The target is a bacterial carrier domain-containing protein.

Target sequence: MNDEAILERLQEIMADVFDEDDLVVTRDTTAEDVEEWDSLSHIRLMVAIEREFNVKFTNAEIESLESVGDLVDKLKAKTS

Starting nanobody (both chains are numbered sequentially, without an antibody scheme): QVQLVESGGGLVQAGGSLRLSCAASGSISSINAMGWYRQAPGKQRDFLAVINSGGSTDYADSVKGRFTISRDNAKNTAYLQMNSLKVEDTAVYYCAAVVGSNVWREYWGQGTQVTVSS

Structure prediction before any mutation:
Amino acid sequence: MNDEAILERLQEIMADVFDEDDLVVTRDTTAEDVEEWDSLSHIRLMVAIEREFNVKFTNAEIESLESVGDLVDKLKAKTS
Amino acid sequence: QVQLVESGGGLVQAGGSLRLSCAASGSISSINAMGWYRQAPGKQRDFLAVINSGGSTDYADSVKGRFTISRDNAKNTAYLQMNSLKVEDTAVYYCAAVVGSNVWREYWGQGTQVTVSS
Repeated sequence: MNDEAILERLQEIMADVFDEDDLVVTRDTTAEDVEEWDSLSHIRLMVAIEREFNVKFTNAEIESLESVGDLVDKLKAKTS
Repeated sequence: QVQLVESGGGLVQAGGSLRLSCAASGSISSINAMGWYRQAPGKQRDFLAVINSGGSTDYADSVKGRFTISRDNAKNTAYLQMNSLKVEDTAVYYCAAVVGSNVWREYWGQGTQVTVSS
């Protein structure tokens, strides 16, 4: 998948997990930018991402992420 | 740096109960959330339950009323009480934790097998 397709799919997953239909994210979006994105919803989010992309993250990979853009890049690497 | 170890899995008859534990160790400032998911062979990953440091919980619809998540903050441990177990609950059960305020400091365990026989 290309970066734009991955970002669109992530936005759909996040909107569902956060119960926020109007959610818009960019590569620069961080958890601090989204009120509904906290430690509890993050666990739900990462499970949903692994399910929907059929990928598995290592602990080191998760620890390296700081933004939606980092997540897009990691997903691109794992799904190409 | 942080390790999660699941325990309490095993073989149980349908209708039975099992309690899973997930203990966190290592460089831990605080554990802001802990949760559980499972995966059966050939199936997609299923979210089950999550609990934050204040005791707020969320559950997948498929397990509401049968599974209960809890935690012991002093031991950095989460528990999953599973009642009324069914054959379809057979899976590897994994735990997760978010350490500190940075949500990206999330860690996953290696899993514990639960097998429900009829």

All structures and binding outcomes here are computed predictions, not measurements.

A96F+V103G ranks worse than the starting design, which serves as the current lead. In that design's CDR3, Ala96 rests against target Ile43, while Val103 contacts target Asp38 and His42 and hydrogen-bonds to His42 through its backbone. The variant has no reliable modeled pose, so its contacts are unknown. Phenylalanine may crowd a small space, or glycine may remove packing and loosen the loop.

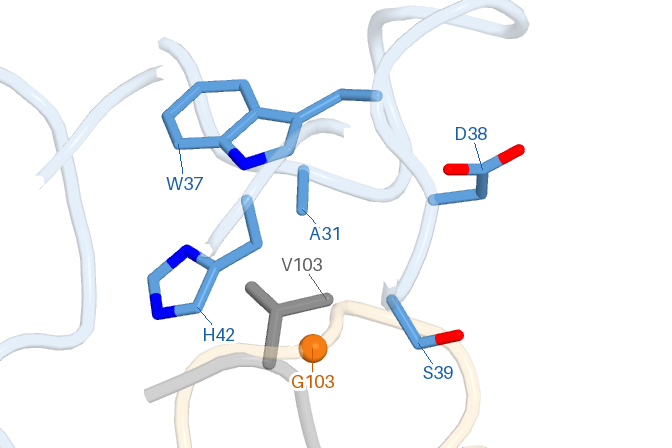
V103G near target Trp37, Asp38 and His42, with the old side chain in gray, the new residue in orange and target residues in blue. Each close-up shows one of several predicted models, with close polar atoms joined by dashes; the text goes by what most predictions agree on, which may be fewer bonds.

With V98S+W104R, predicted affinity falls. Binder Val98 lies against target Ser39 and Ile43, and binder Trp104 covers target Trp37, His42, Leu65 and Glu66. The model cannot place the variant with confidence. Both mutations exchange hydrophobic surface for polar groups, which probably suits this largely nonpolar area poorly.

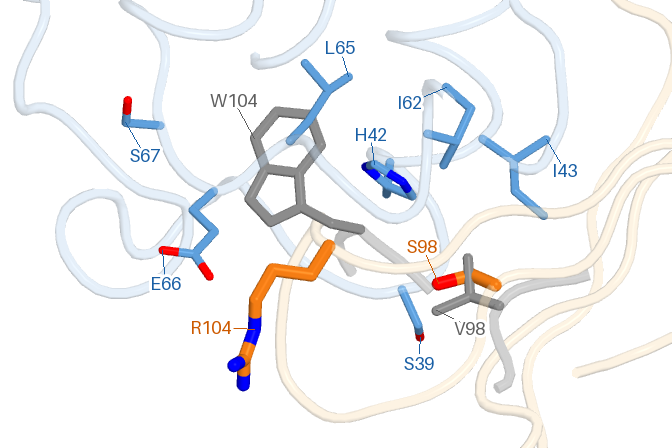
W104R and V98S with target Ser39, His42, Ile43, Leu65 and Glu66.

A33Y+Y107L ranks far worse. Ala33 of CDR1 sits against target Ser39, and Tyr107 of CDR3 contacts target Asn59 and Glu63, hydrogen-bonding to the latter. No dependable pose emerges. Tyrosine may be too large for position 33, and leucine offers neither a flat ring nor a hydroxyl at 107, but the two effects cannot be separated.

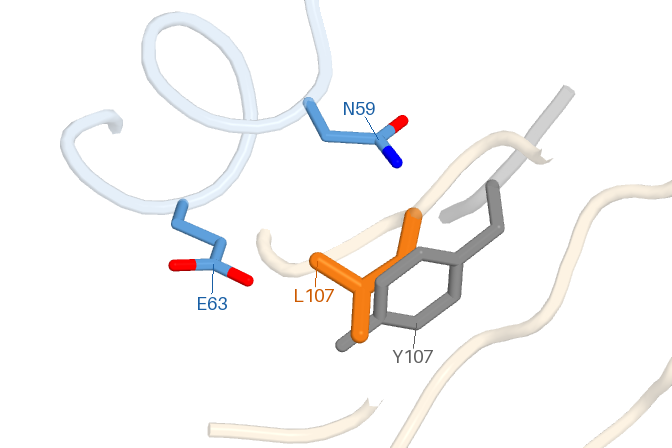
Y107L beside target Asn59 and Glu63.

A33L+V103Y is predicted to be very harmful, and its placement is uncertain. Both mutations enlarge residues that already touch the target, at Ser39 for binder Ala33 and at Asp38 and His42 for binder Val103. Crowding around the start of this target helix is a plausible cause.

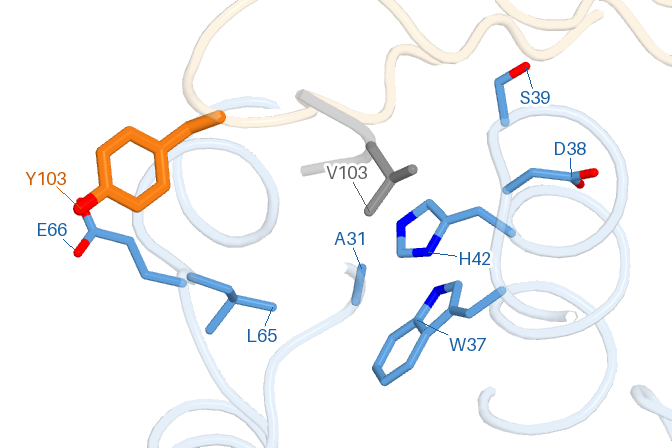
V103Y, overlaid on the earlier design's pose, near target Trp37, Asp38 and His42.

Predicted affinity falls sharply with N52W+W104Q. The variant puts a bulky ring in CDR2, where Asn52 meets target Leu40, and removes the CDR3 ring that spans target Trp37, His42 and Leu65. Its pose is unresolved, so there is no sign that the new tryptophan makes up for the old one.

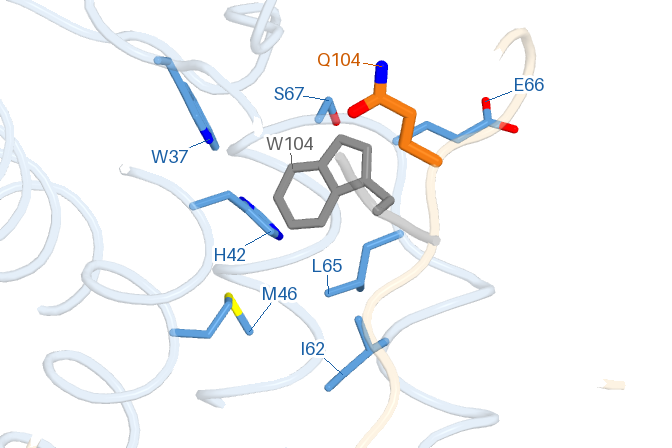
W104Q, superposed on the earlier design's pose, with target Trp37, His42, Leu65 and Glu66.

V98R+W104K underperforms badly in silico and yields no trustworthy pose. The target is acidic overall, but binder Val98 and Trp104 make packing contacts, including those with target Ile43 and Leu65. Long cationic side chains probably pay a cost for shedding water here, whatever the target's net charge.

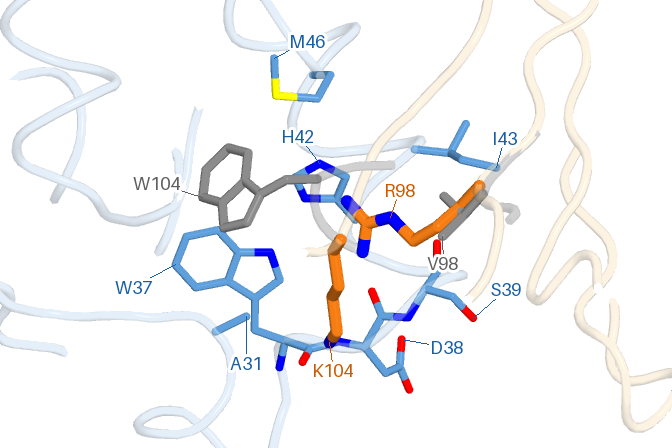
W104K and V98R, laid onto the earlier design's pose, with target Trp37, Ser39, His42 and Ile43.

G35N+Y107V ranks worse. Gly35 of CDR1 only grazes target Ile43, and asparagine adds a polar side chain where there may be little room. Valine at binder position 107 is probably too short to replace the tyrosine against target Asn59 and Glu63. The variant's pose is too uncertain to test either idea.

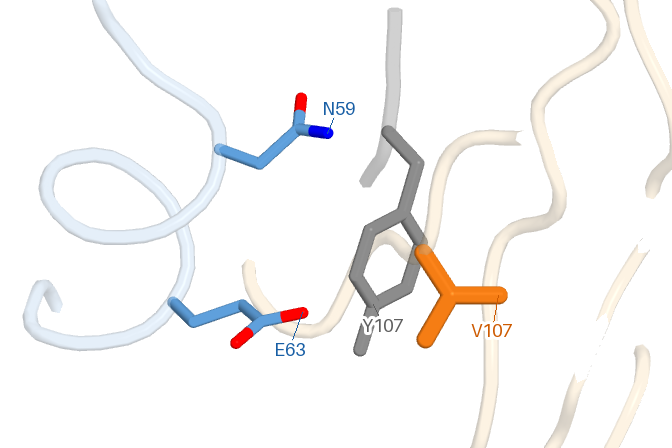
Y107V near target Asn59 and Glu63.

D58S+Y107F leaves predicted affinity about unchanged, and the current lead is retained. In CDR2, Ser58 gives up the salt bridge that Asp58 makes with target Arg44. Binder Phe107 still lies against target Asn59 and Glu63 but cannot form the tyrosine's hydrogen bond, and the backbone bond from binder Asn32 to target Ser39 also disappears. These polar links appear dispensable in this variant, and the ring at 107 may matter more than its hydroxyl.

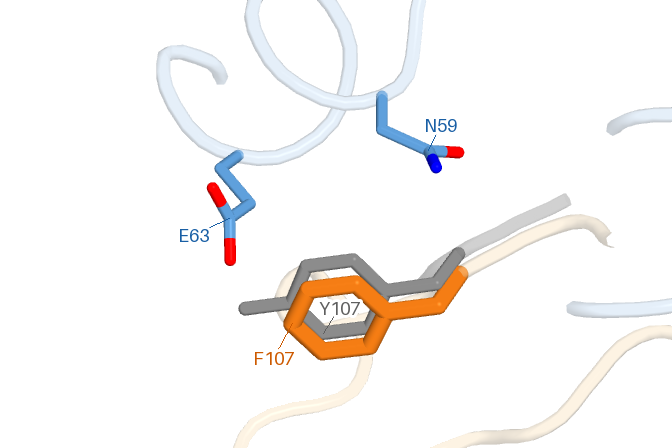
Y107F against target Asn59 and Glu63.

For N32I+R105S, predicted affinity is much lower. Asn32 of CDR1 bonds to target Ser39 through its backbone, and Arg105 of CDR3 makes only marginal contact with target Glu63. The variant cannot be positioned reliably. Isoleucine has the same backbone groups as asparagine, so any harm at 32 may come from loop shape or from greasy bulk at a polar site.

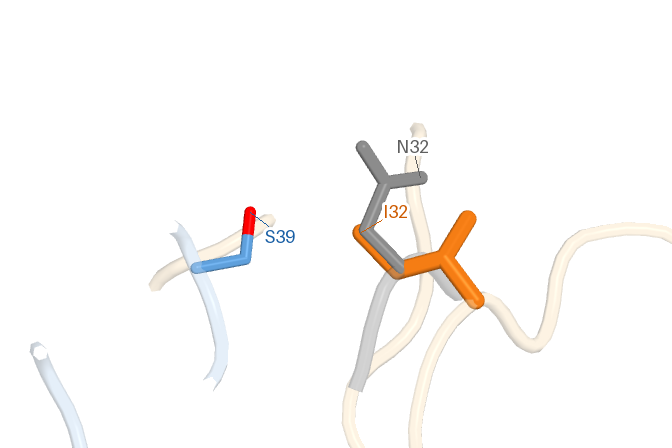
N32I next to target Ser39.

V103I+R105F ranks far worse, with no well-defined pose. Isoleucine adds just one carbon to the binder residue facing target Asp38 and His42, while phenylalanine puts a hydrophobic ring at the edge of the interface near target Glu63. The original contacts do not explain so large a predicted loss.

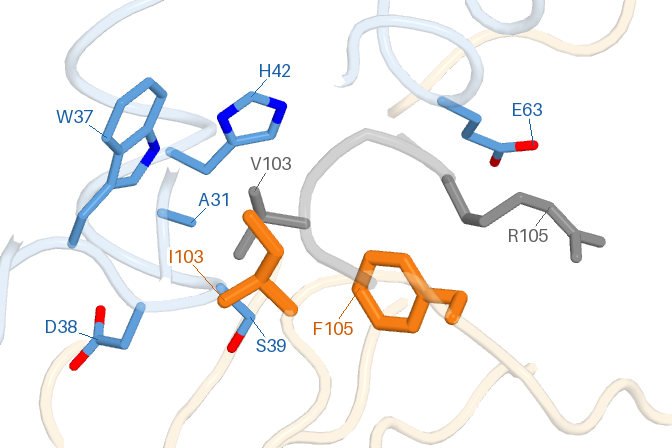
V103I and R105F with target Asp38, His42 and Glu63.

D58E+V103S is predicted to be harmful and has an uncertain pose. Glutamate keeps the charge that pairs with target Arg44, though on a longer arm, and serine shrinks the nonpolar surface offered to target His42. The earlier tolerance of D58S casts more suspicion on binder position 103, without proving the point.

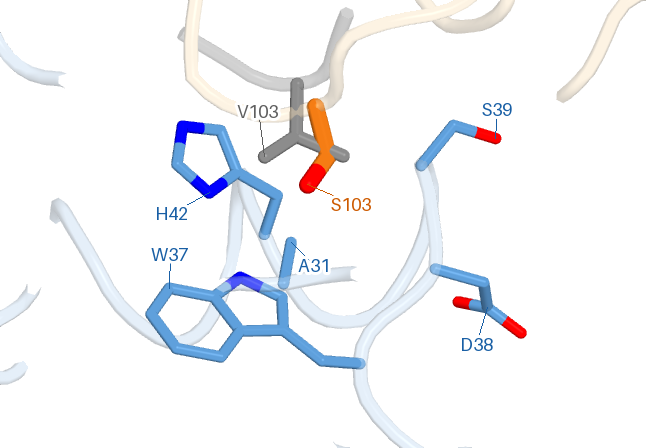
V103S near target Trp37, Asp38 and His42.

N32L+G35S lowers predicted affinity steeply. It places a hydrophobic residue beside target Ser39 and adds a side chain where binder Gly35 skims target Ile43. No reliable pose is available, but the result echoes the earlier variants with a greasy residue at 32 or a larger one at 35.

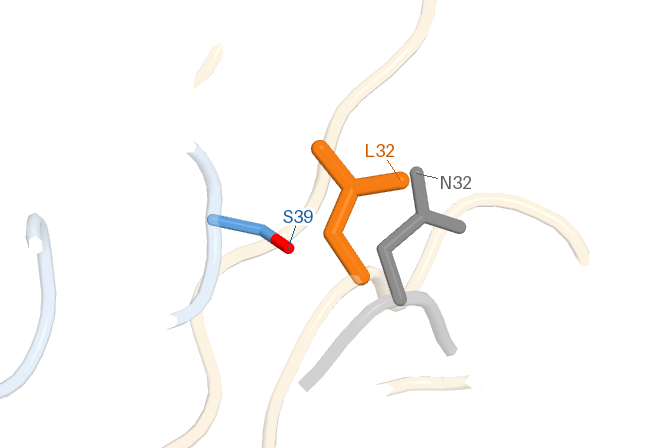
N32L, overlaid on the earlier design's pose, beside target Ser39.

V50Y+A97I strongly underperforms in silico. Val50 of CDR2 fits against target Leu40 and Ile43, and Ala97 of CDR3 is only just within reach of Ile43. The variant has no credible placement, possibly because the larger side chains keep this target helix from seating against the nanobody.

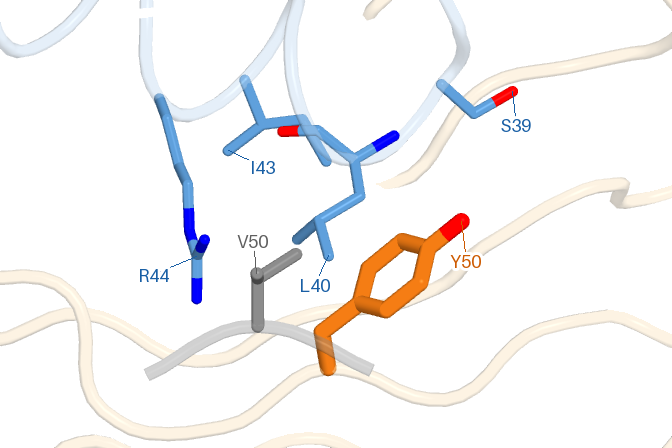
V50Y among target Ser39, Leu40, Ile43 and Arg44.

With N32S+R105D, predicted affinity rises, and the variant becomes the current lead. Binder Ser32 hydrogen-bonds to target Ser39, in place of the backbone bond from Asn32, and a small polar residue plausibly suits this spot. Binder Asp105, however, brings a negative charge close to target Glu63, and binder Glu106 loses contact with target Ile43. The contacts therefore explain the gain only in part, and neither mutation can be credited alone.

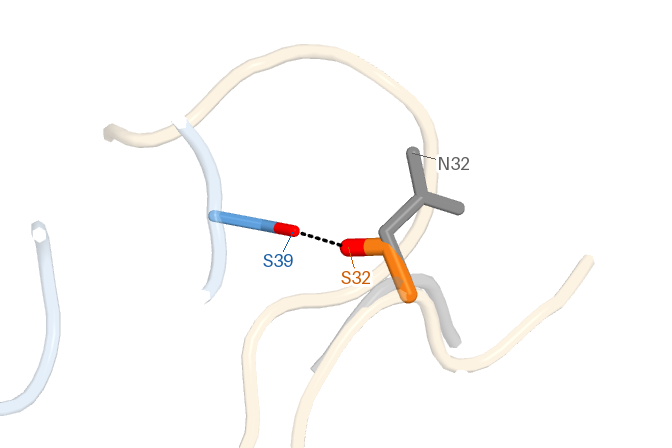
N32S beside target Ser39.

G54E+V99A ranks far better and is carried forward as the current lead. Neither position 54 in CDR2 nor 99 in CDR3 touches the target consistently, before or after mutation. Elsewhere, binder Glu106 gains a backbone hydrogen bond to target Asn59, and framework Trp108 gains contact with target Thr58 and Asn59 while losing Glu50. An indirect effect on loop conformation is possible, but the contacts do not establish one.

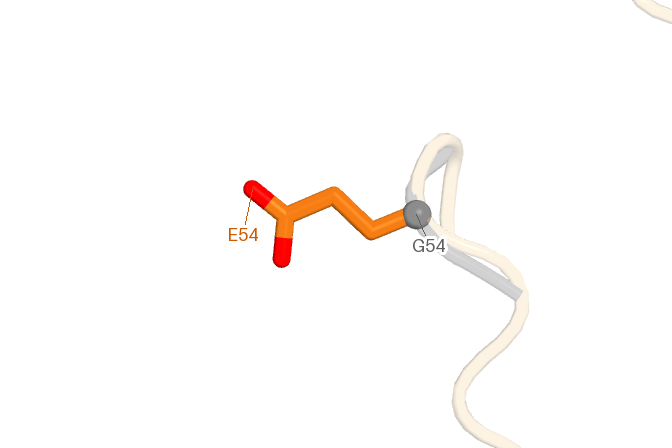
G54E, with no target residue close enough to be drawn.

S56I+E106Q outperforms the current lead in silico and replaces it. Position 56 in CDR2 only brushes target Leu40, as either serine or isoleucine. Binder Glu106 hydrogen-bonds to target His42 and, through its backbone, to Asn59; Gln106 gives up these bonds and nestles against target His42, Met46 and Ile62. A neutral amide may be easier to bury there than a carboxylate, although the mutation is not tested alone.

Neighboring contacts also shift. Binder Ala96, Val103 and Trp104 pick up target Ile43, Ala31 and Glu66, respectively, while Trp104 loses target Ile62 and binder Trp108 loses target Phe57 and Thr58.

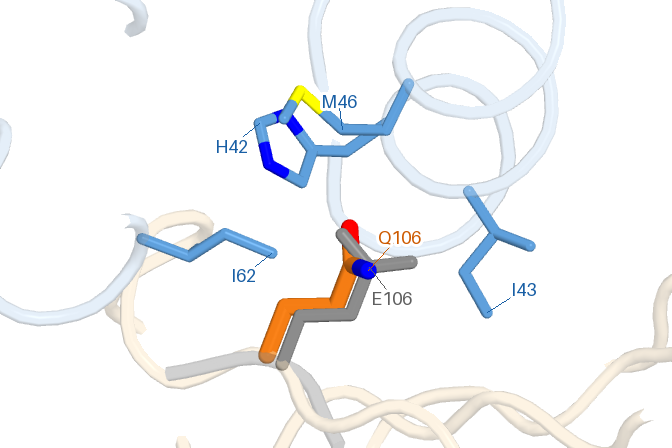
E106Q with target His42, Ile43, Met46 and Ile62.

Predicted affinity is lower for S32K+Q106L than for the current lead. Binder Lys32 keeps only a glancing contact with target Ser39, without the serine's hydrogen bond. Binder Leu106 meets the same target residues as glutamine, His42, Met46 and Ile62, so its greater hydrophobicity brings no new partner. Binder Val103 also loses target Ala31 and Trp37, which suggests a poorer fit of CDR3.

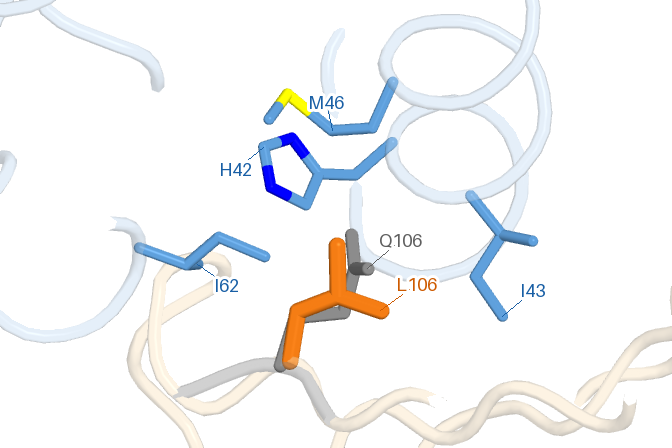
Q106L with target His42, Ile43, Met46 and Ile62.

Y59F+A97R ranks worse and is not kept. Binder position 59 in CDR2 remains at the fringe of target Arg44, and 97 at the fringe of target Ile43. The hydrogen bond from binder Ser32 to target Ser39 is lost, so a small shift in the loops may be responsible; the mutated residues' own contacts offer no explanation.

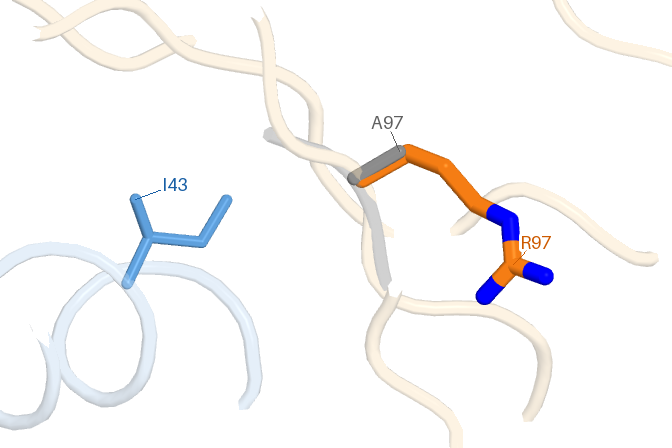
A97R near target Ile43.

V103I+Q106L underperforms the current lead in silico. Binder Ile103 keeps the backbone bond to target His42 and the contacts with Ala31 and Trp37, but trades Asp38 for Ser39. Binder Leu106 retains target Met46 and Ile62 while losing His42. The bond from binder Ser32 to target Ser39 and the contact of binder Trp104 with target Met46 also disappear. Extra hydrophobic bulk seems to disturb the fit around target His42 instead of tightening it.

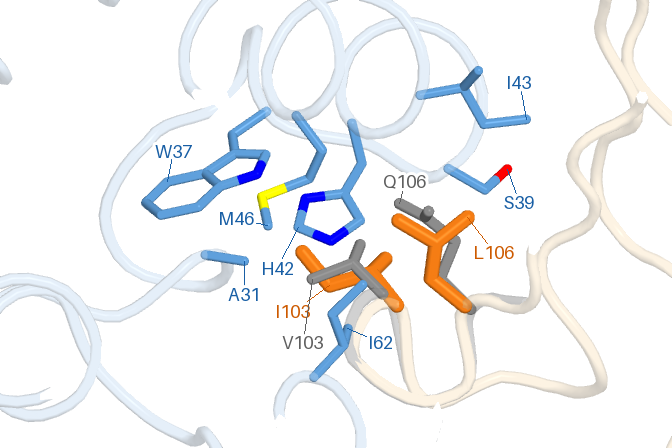
V103I and Q106L with target Trp37, Ser39, His42, Met46 and Ile62.

The best design carries N32S+G54E+S56I+V99A+R105D+E106Q. It ranks far better than the starting nanobody, and its interface is modeled with confidence.

Final sequence: QVQLVESGGGLVQAGGSLRLSCAASGSISSISAMGWYRQAPGKQRDFLAVINSEGITDYADSVKGRFTISRDNAKNTAYLQMNSLKVEDTAVYYCAAVAGSNVWDQYWGQGTQVTVSS

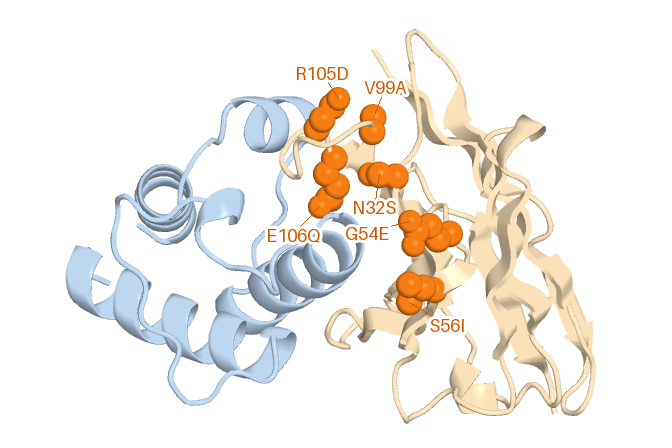
The final complex, with the target in pale blue, the binder in pale orange and side chains that differ from the start as orange spheres.

The predictions favor a binder that fits closely along the target helix running from Ser39 to Arg51. Compact residues at binder positions 33, 50, 96 and 98 accommodate target Ser39, Leu40 and Ile43. Val103 and Trp104 cover the area around target Trp37 and His42, and every variant that replaces either ranks worse, although always alongside a second mutation. The favored designs also have a small polar residue at 32, a neutral amide at 106 against target His42, Met46 and Ile62, and an aromatic ring at 107 beside target Asn59.

The framework, never mutated here, supplies the other side of the modeled interface. Binder Tyr37, Phe47 and Trp108 surround target Val47, and binder Arg45 and Asp46 form salt bridges with target Glu50 and Arg51. The bridge from binder Asp58 to target Arg44 appears less important.

The predictions argue against added bulk at the small contact positions, polar or charged replacements at 98 and 104, long or greasy residues at 32, and leucine at 106. They also favor exploring loop positions outside the contact surface, since the largest predicted gain comes from mutating 54 and 99 together.